# Minibinder replacements against a Pasteurellaceae Fic family protein

The target is a Fic family protein from Pasteurellaceae.

Target sequence: MNPPPYLIAEEMQLLIEKYQQKLTALHPIEAISWLHLAFESIHPFIDGNGLTGRLLINFELLKQGYLPIDIKFTNRAQYYQCFDDFHKNQQDISSLVELISQYELAELERYLAILKQRT

Starting binder sequence: MDYKEIAQKIVDAYDNIDSVESKIEAIQLSRDLMVDVGEEVVENMDEPDFDKDYGMKVFQLLFEFPIFLVEGDDEEFKDTIDELKDVVNQ

This is the structural model for those sequences.
Amino acid sequence: MNPPPYLIAEEMQLLIEKYQQKLTALHPIEAISWLHLAFESIHPFIDGNGLTGRLLINFELLKQGYLPIDIKFTNRAQYYQCFDDFHKNQQDISSLVELISQYELAELERYLAILKQRT
Amino acid sequence: MDYKEIAQKIVDAYDNIDSVESKIEAIQLSRDLMVDVGEEVVENMDEPDFDKDYGMKVFQLLFEFPIFLVEGDDEEFKDTIDELKDVVNQ
Repeated sequence: MNPPPYLIAEEMQLLIEKYQQKLTALHPIEAISWLHLAFESIHPFIDGNGLTGRLLINFELLKQGYLPIDIKFTNRAQYYQCFDDFHKNQQDISSLVELISQYELAELERYLAILKQRT
Repeated sequence: MDYKEIAQKIVDAYDNIDSVESKIEAIQLSRDLMVDVGEEVVENMDEPDFDKDYGMKVFQLLFEFPIFLVEGDDEEFKDTIDELKDVVNQ
């Protein structure tokens, strides 16, 4: 069941406005975490496995100068807990912030491994 | 947006890697192209005639390419360059 088209467009515009405000007030990882959680909450049926939301998170990470991430299947329970925390605890974003930060560190370590390779 | 041209840029960059510096340049190109493809998908995802799934596929391949360069013998990423070549030829 999908929301009406005009409702989706209005909700997306409000979402983007709130995201822009959060970018001025919060660390980019925090703002992006909020965006991801909020987006998936209003578009739960557009992409059954969250591919659109994960594309959006990586697009925004790249625009803010961060490395893109791939949340692995082995962390799926932790990832879903982030949505429970958000919905049950007044939009608490802290668990997703921690998860994204762990993945960002891992991607940085992968990039440093490239620097150790000989020509 | 011309996904064939985007994929060709990556394949060309891959074929020209001859140093750590050129490998880093290829990685950065891939990430810059992710932004371009991401803008296309985000701006058009609600349009009925837009092939969102193909745009997302290209975005995913561009994401995988830096990983392929480091972990190319990993079963998960070993086919990334061949899939990019398929995009070039389709």

Nothing here is measured at the bench: structures are computed, and each effect is judged by how a prediction model rates the interface.

## Mutant 1: M34W

Binder M34, in helix 2, lies against target L62 and P68. With tryptophan there, the mutant scores far below the starting design and has no reliable placement on the target. The rigid double ring is probably too bulky for a space that flexible methionine fits.

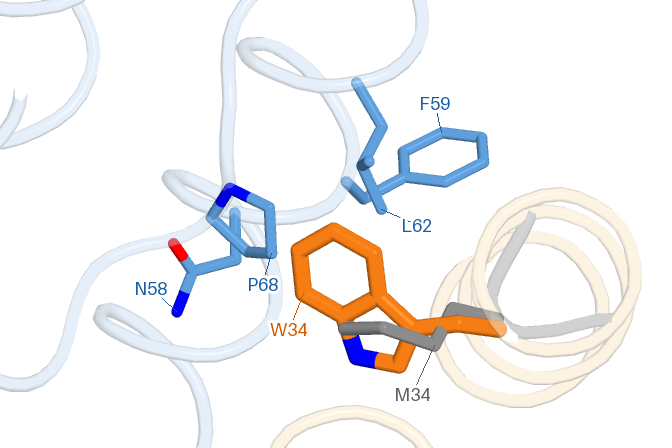
M34W, overlaid on the earlier pose near target N58, F59, L62 and P68, with the old side chain gray, the new one orange and target residues blue. Dashes in these pictures mark polar contacts in a single prediction; the discussion ignores those that don't recur across predictions.

## Mutant 2: K23Y and M34L

In binder helix 2, K23 touches target I114 and hydrogen-bonds to Q117, while M34 meets target L62 and P68. Predicted binding is much weaker, so the start remains the running best. No dependable pose emerges. Losing either lysine's hydrogen bond or methionine's reach could be responsible.

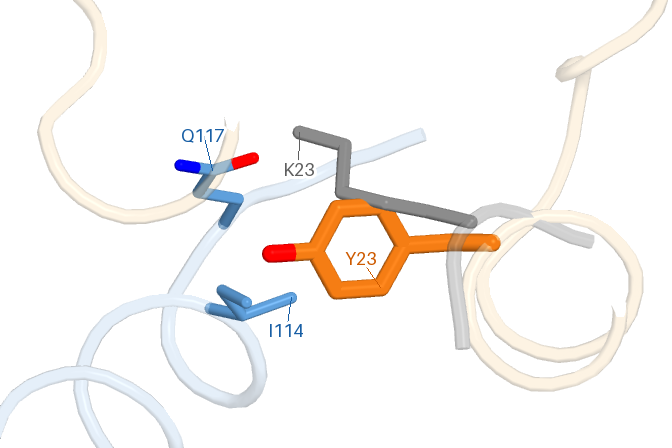
K23Y, overlaid on the earlier pose beside target I114 and Q117.

## Mutant 3: I24L and M56E

Binder I24, in helix 2, contacts target L115, and M56, in helix 3, rests on target L51, T52 and L55. This mutant is a better predicted binder and becomes the running best, carrying both replacements forward.

L24 reaches target Y111, I114 and R118 as well as L115. E56 keeps methionine's neighbors and adds a hydrogen bond to target T52, as does binder K52. Leucine's shape may fit the target helix better, and glutamate may suit the threonine hydroxyl, but neither replacement can be credited alone.

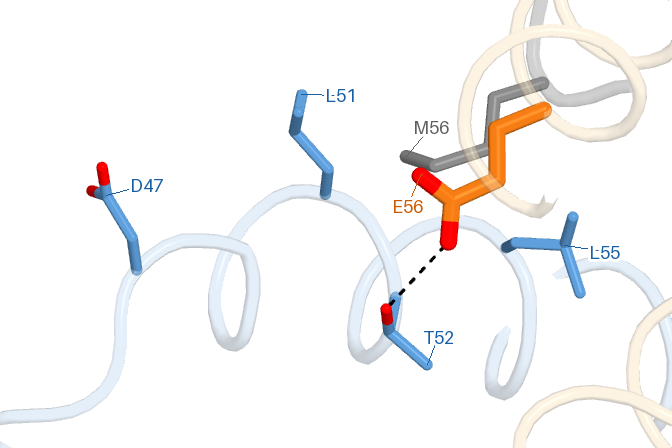
M56E with target D47, L51, T52 and L55.

## Mutant 4: M45Q

Binder M45, in the loop after helix 2, only grazes target T52. The predicted effect of glutamine is strongly negative, and the binder's position becomes uncertain. So light a contact does not explain this, though methionine may help hold the loop in shape.

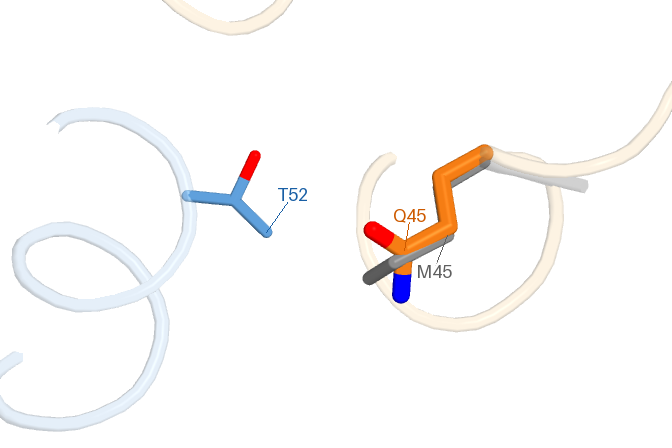
M45Q, overlaid on the earlier pose beside target T52.

## Mutant 5: V35F and E56L

Binder V35, in helix 2, touches target L62. E56 lies on target L51, T52 and L55, hydrogen-bonding to T52. The double mutant is predicted to bind far more weakly than the running best, with no trustworthy pose. Phenylalanine may crowd L62, and leucine cannot make the hydrogen bond, but the two effects are not separated.

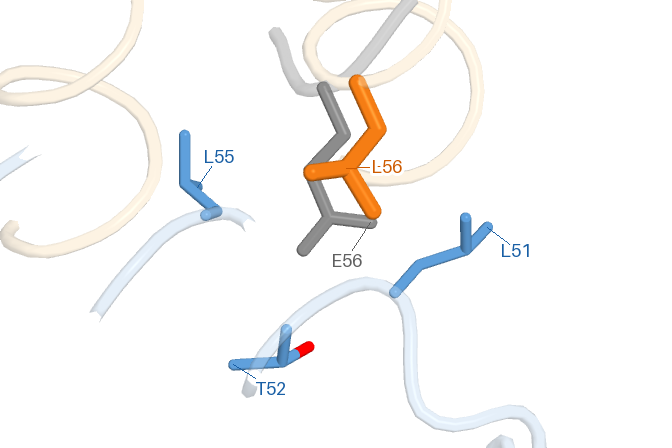
E56L with target L51, T52 and L55.

## Mutant 6: E56Y

Tyrosine now replaces the binder glutamate that faces target L51, T52 and L55. The mutant scores below the running best.

Y56 keeps those contacts, including a hydrogen bond to T52, and binder I27 and R31 gain contact with target Y111. However, binder K52 loses its hydrogen bond to T52. Glutamate may hold this lysine in place through its negative charge, which tyrosine lacks.

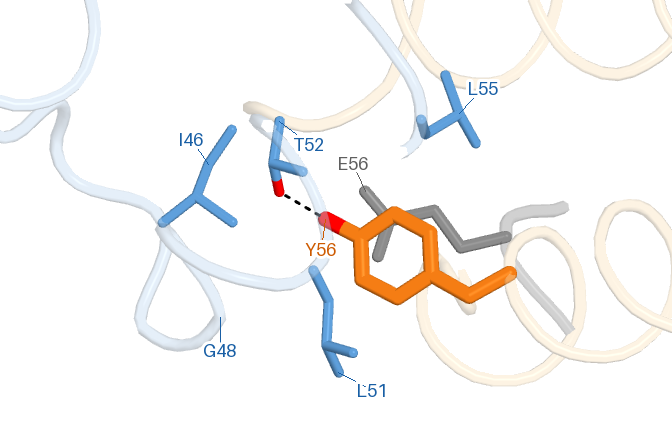
E56Y with target I46, G48, L51, T52 and L55.

## Mutant 7: M45N

The binder's loop methionine, which brushes target T52, becomes the shorter asparagine. The result is a much poorer predicted binder that cannot be placed with confidence. Both amides fare alike here, suggesting that methionine's hydrophobic character matters in a way its target contact does not reveal.

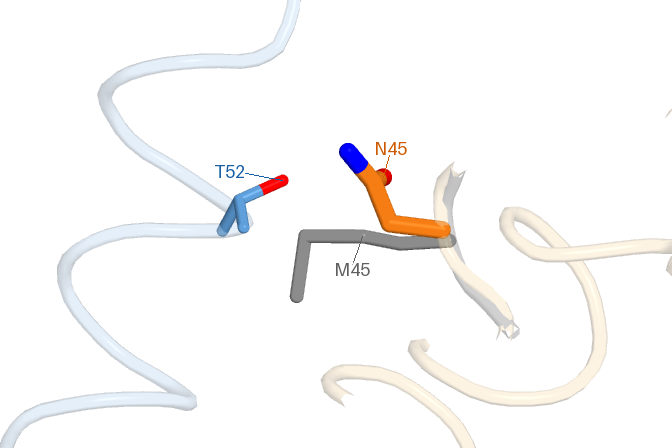
M45N, overlaid on the earlier pose beside target T52.

## Mutant 8: E21I and G38M

In binder helix 2, E21 forms a salt bridge with target R118, and G38 lightly touches target L55 and F59. Predicted binding is far weaker, and the arrangement of the complex is uncertain. Isoleucine removes a charge pair, while methionine adds bulk where the helices probably run close. Either could account for the drop.

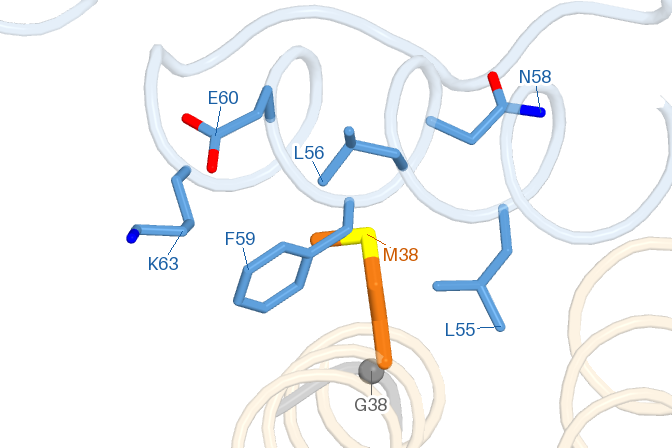
G38M, overlaid on the earlier pose near target L55, L56, N58 and F59.

## Mutant 9: V41I

Binder V41, in helix 2, sits against target L55, and isoleucine lengthens it by one carbon. This mutant scores far below the running best. I41 still meets L55, so the contacts leave the loss unexplained. There may be no room for the extra methyl group.

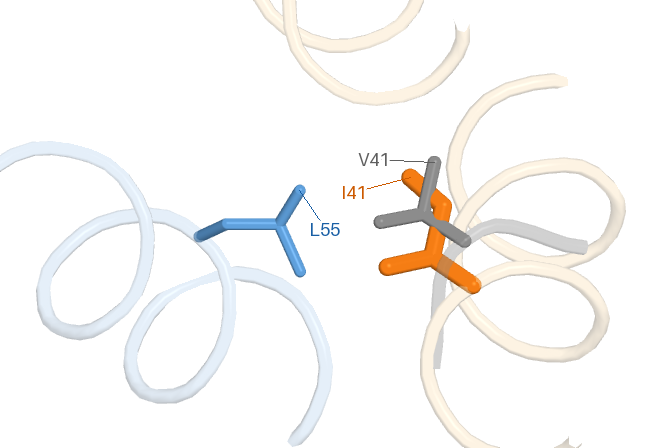
V41I with target L55.

## Mutant 10: V42F

The next binder residue, V42, contacts target F59. With phenylalanine, predicted binding is about the same, and the running best keeps valine. F42 touches target L56 as well as F59. This hydrophobic patch appears to have room for a ring without rewarding it.

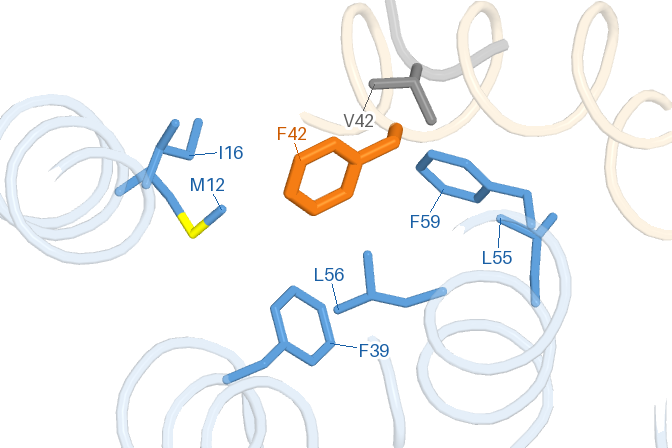
V42F with target M12, I16, F39, L55, L56 and F59.

## Mutant 11: E21Q

Binder E21, paired with target R118, becomes glutamine, which has a similar shape but no charge. The predicted effect is strongly negative, and no reliable pose remains. Because this replacement comes alone, it suggests that the charge matters in the current design.

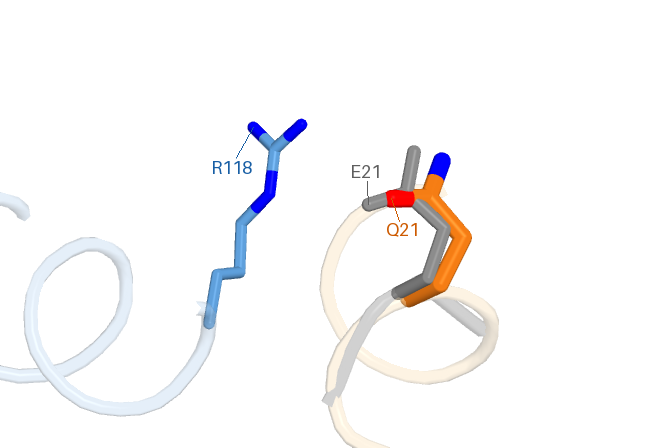
E21Q, overlaid on the earlier pose beside target R118.

## Mutant 12: F63R

Binder F63, in helix 3, covers target loop residues P68, I69 and D70. The arginine mutant is predicted to bind much more weakly, and its placement is unresolved. Although arginine could in principle pair with D70, this stretch of loop probably prefers a flat, nonpolar ring.

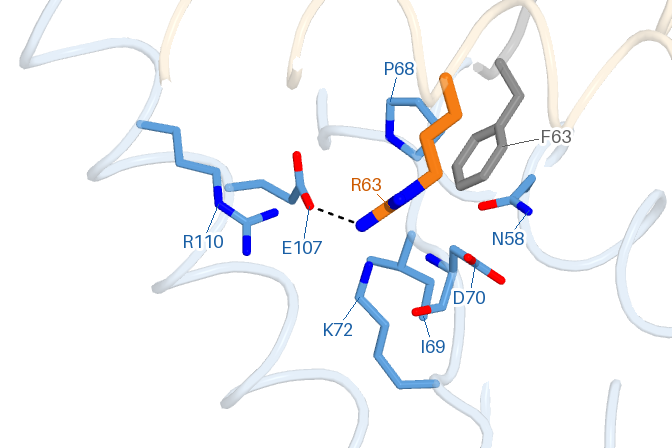
F63R with target N58, P68, I69, D70 and K72.

## Mutant 13: D46F

Binder D46, in the loop after helix 2, has no consistent contact with the target. With phenylalanine, the mutant scores above the running best and takes its place, adding D46F to I24L and M56E.

F46 reaches target I8, M12, P44 and F45. The ring likely extends the interface over a hydrophobic patch that offers little to a short, charged aspartate.

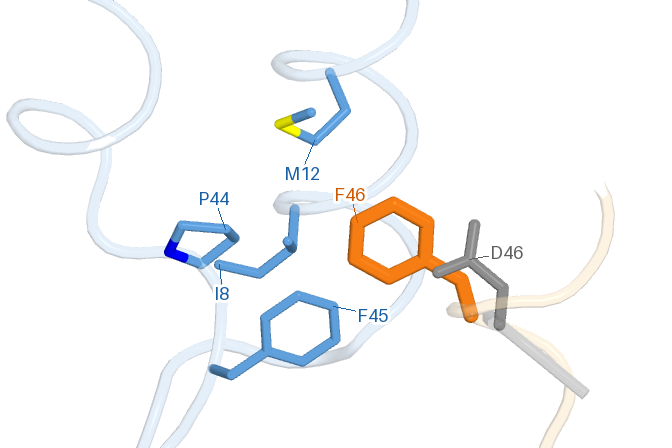
D46F with target I8, M12, P44 and F45.

## Mutant 14: I27L

Binder I27, in helix 2, leans on target Y111. Leucine, the same size but differently branched, gives a far poorer predicted binder with no dependable pose. Isoleucine's shape may matter against Y111 or within the binder itself, though this contact alone hardly explains so large a loss.

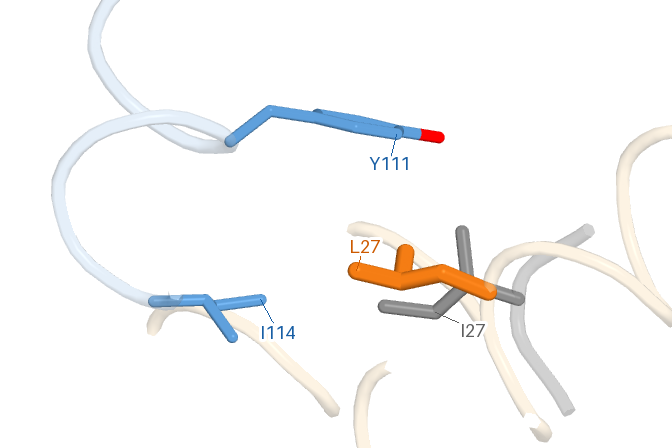
I27L with target Y111 and I114.

## Mutant 15: R31K and E71D

Binder R31, in helix 2, lies along target L62, P68 and Y111, while E71, in helix 3, forms a salt bridge with target R110. The predicted effect is roughly neutral, and neither replacement is kept. K31 touches only L62, and D71 preserves the bridge. Retaining both charges may be why the shorter side chains are tolerated.

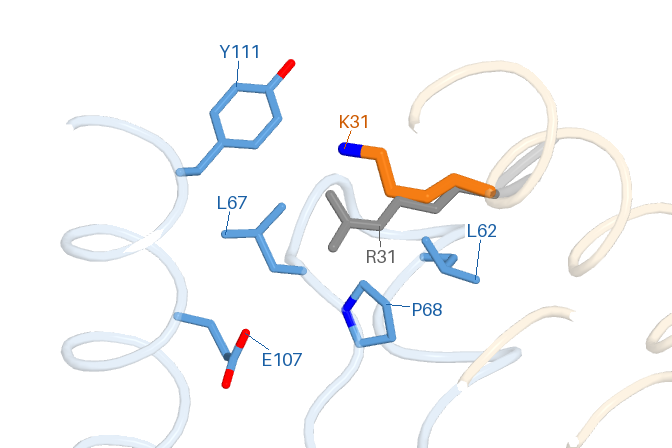
R31K with target L62, L67, P68, E107 and Y111.

## Mutant 16: Q60D

Binder Q60, in helix 3, has no lasting partner on the target. The aspartate mutant scores about level with the running best, so glutamine stays. D60 forms a salt bridge with target R54, but its benefit may be offset by the cost of shedding water or by aspartate's poor fit in helices.

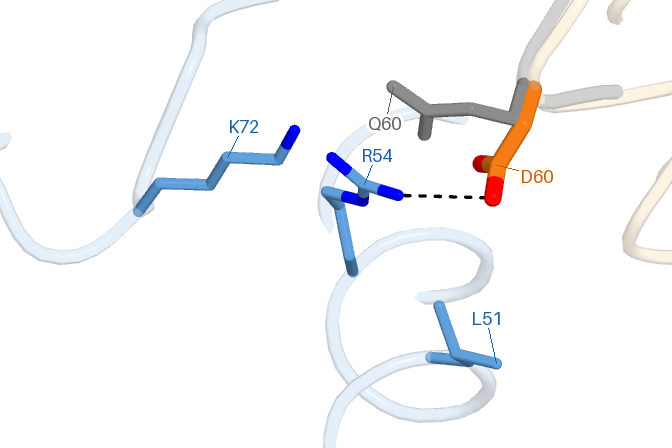
Q60D with target L51, R54 and K72.

## Mutant 17: K23W

In the running best, binder K23 only skims target I114 and Q117. Predicted binding is much weaker with tryptophan, and the binder finds no convincing position. Together with the mutant containing K23Y, this suggests that a large ring fits poorly here, although only tryptophan is tested alone.

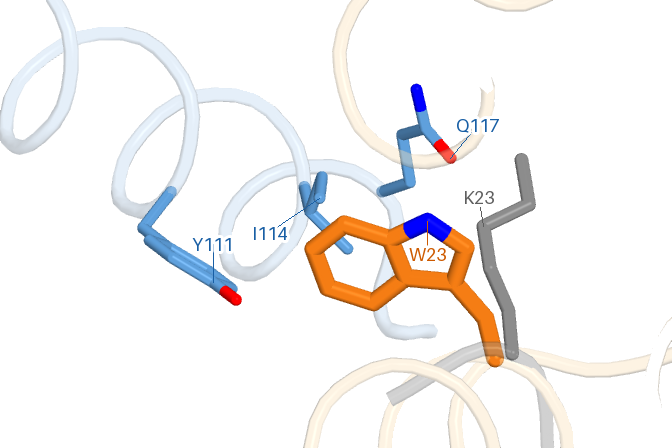
K23W, overlaid on the earlier pose near target Y111, I114 and Q117.

## Mutant 18: P66Y

Binder P66 sits within helix 3 and makes no regular contact with the target. The tyrosine mutant is predicted to bind more tightly and becomes the running best.

Y66 rests against target P68. Binder L24, Q60 and F63 pick up contacts with target R118, L51 and N58, respectively, while binder M34 leaves P68 and E21 loses its salt bridge to R118. Aromatic rings pair well with proline, and removing the binder's own proline may also relax helix 3. Both could contribute.

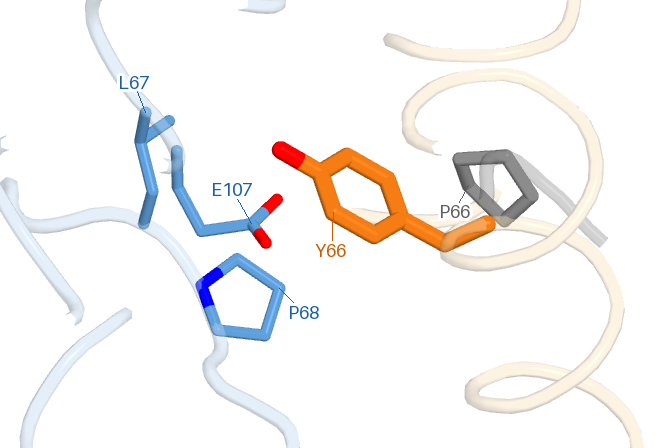
P66Y with target L67, P68 and E107.

## The design with I24L, D46F, M56E and P66Y

Mutant 18 is the best design overall and a far better predicted binder than the start, with a confidently modelled interface.

Final sequence: MDYKEIAQKIVDAYDNIDSVESKLEAIQLSRDLMVDVGEEVVENMFEPDFDKDYGEKVFQLLFEFYIFLVEGDDEEFKDTIDELKDVVNQ

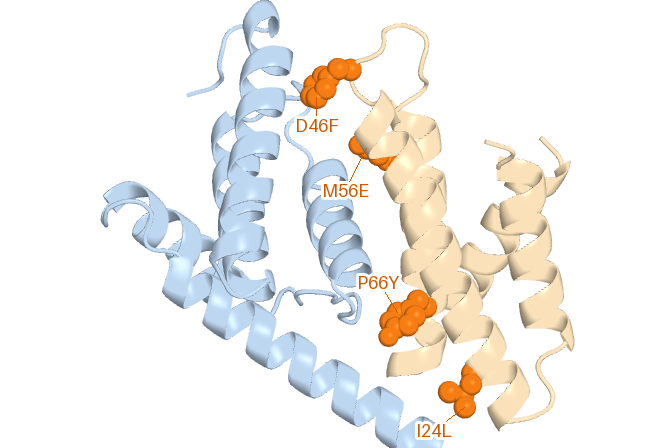
The whole final complex, with the target pale blue, the binder pale orange and side chains that differ from the start as orange spheres.

## What this target wants from a binder

The predictions favor a largely hydrophobic face on binder helices 2 and 3. Medium or small nonpolar side chains suit its center: M34 and V35 against target L62, V41 against target L55, and V42 against target F59. Binder L24 covers the target helix around Y111, I114 and L115. Aromatic rings are favored at binder 46, against target I8 and M12, and at 63 and 66, along the target's P68 loop. The binder's own F59, never varied, also lies in the interface.

Among polar residues, the predictions favor binder E56 with K52, both hydrogen-bonded to target T52, although the gain from E56 is not separated from that of L24. Glutamate is preferred at binder 21 near target R118, even though their salt bridge is absent from the final model. Either acid appears acceptable at binder 71, opposite target R110.

The predictions disfavor tryptophan at binder 23 or 34, amides at 45, tyrosine at 56 and arginine at 63. Even the conservative I27L and V41I carry large predicted costs. Added contacts do not always help, as V42F and Q60D show. The gains traceable to single replacements come from placing an aromatic ring at a previously unengaged position within reach of nonpolar target surface.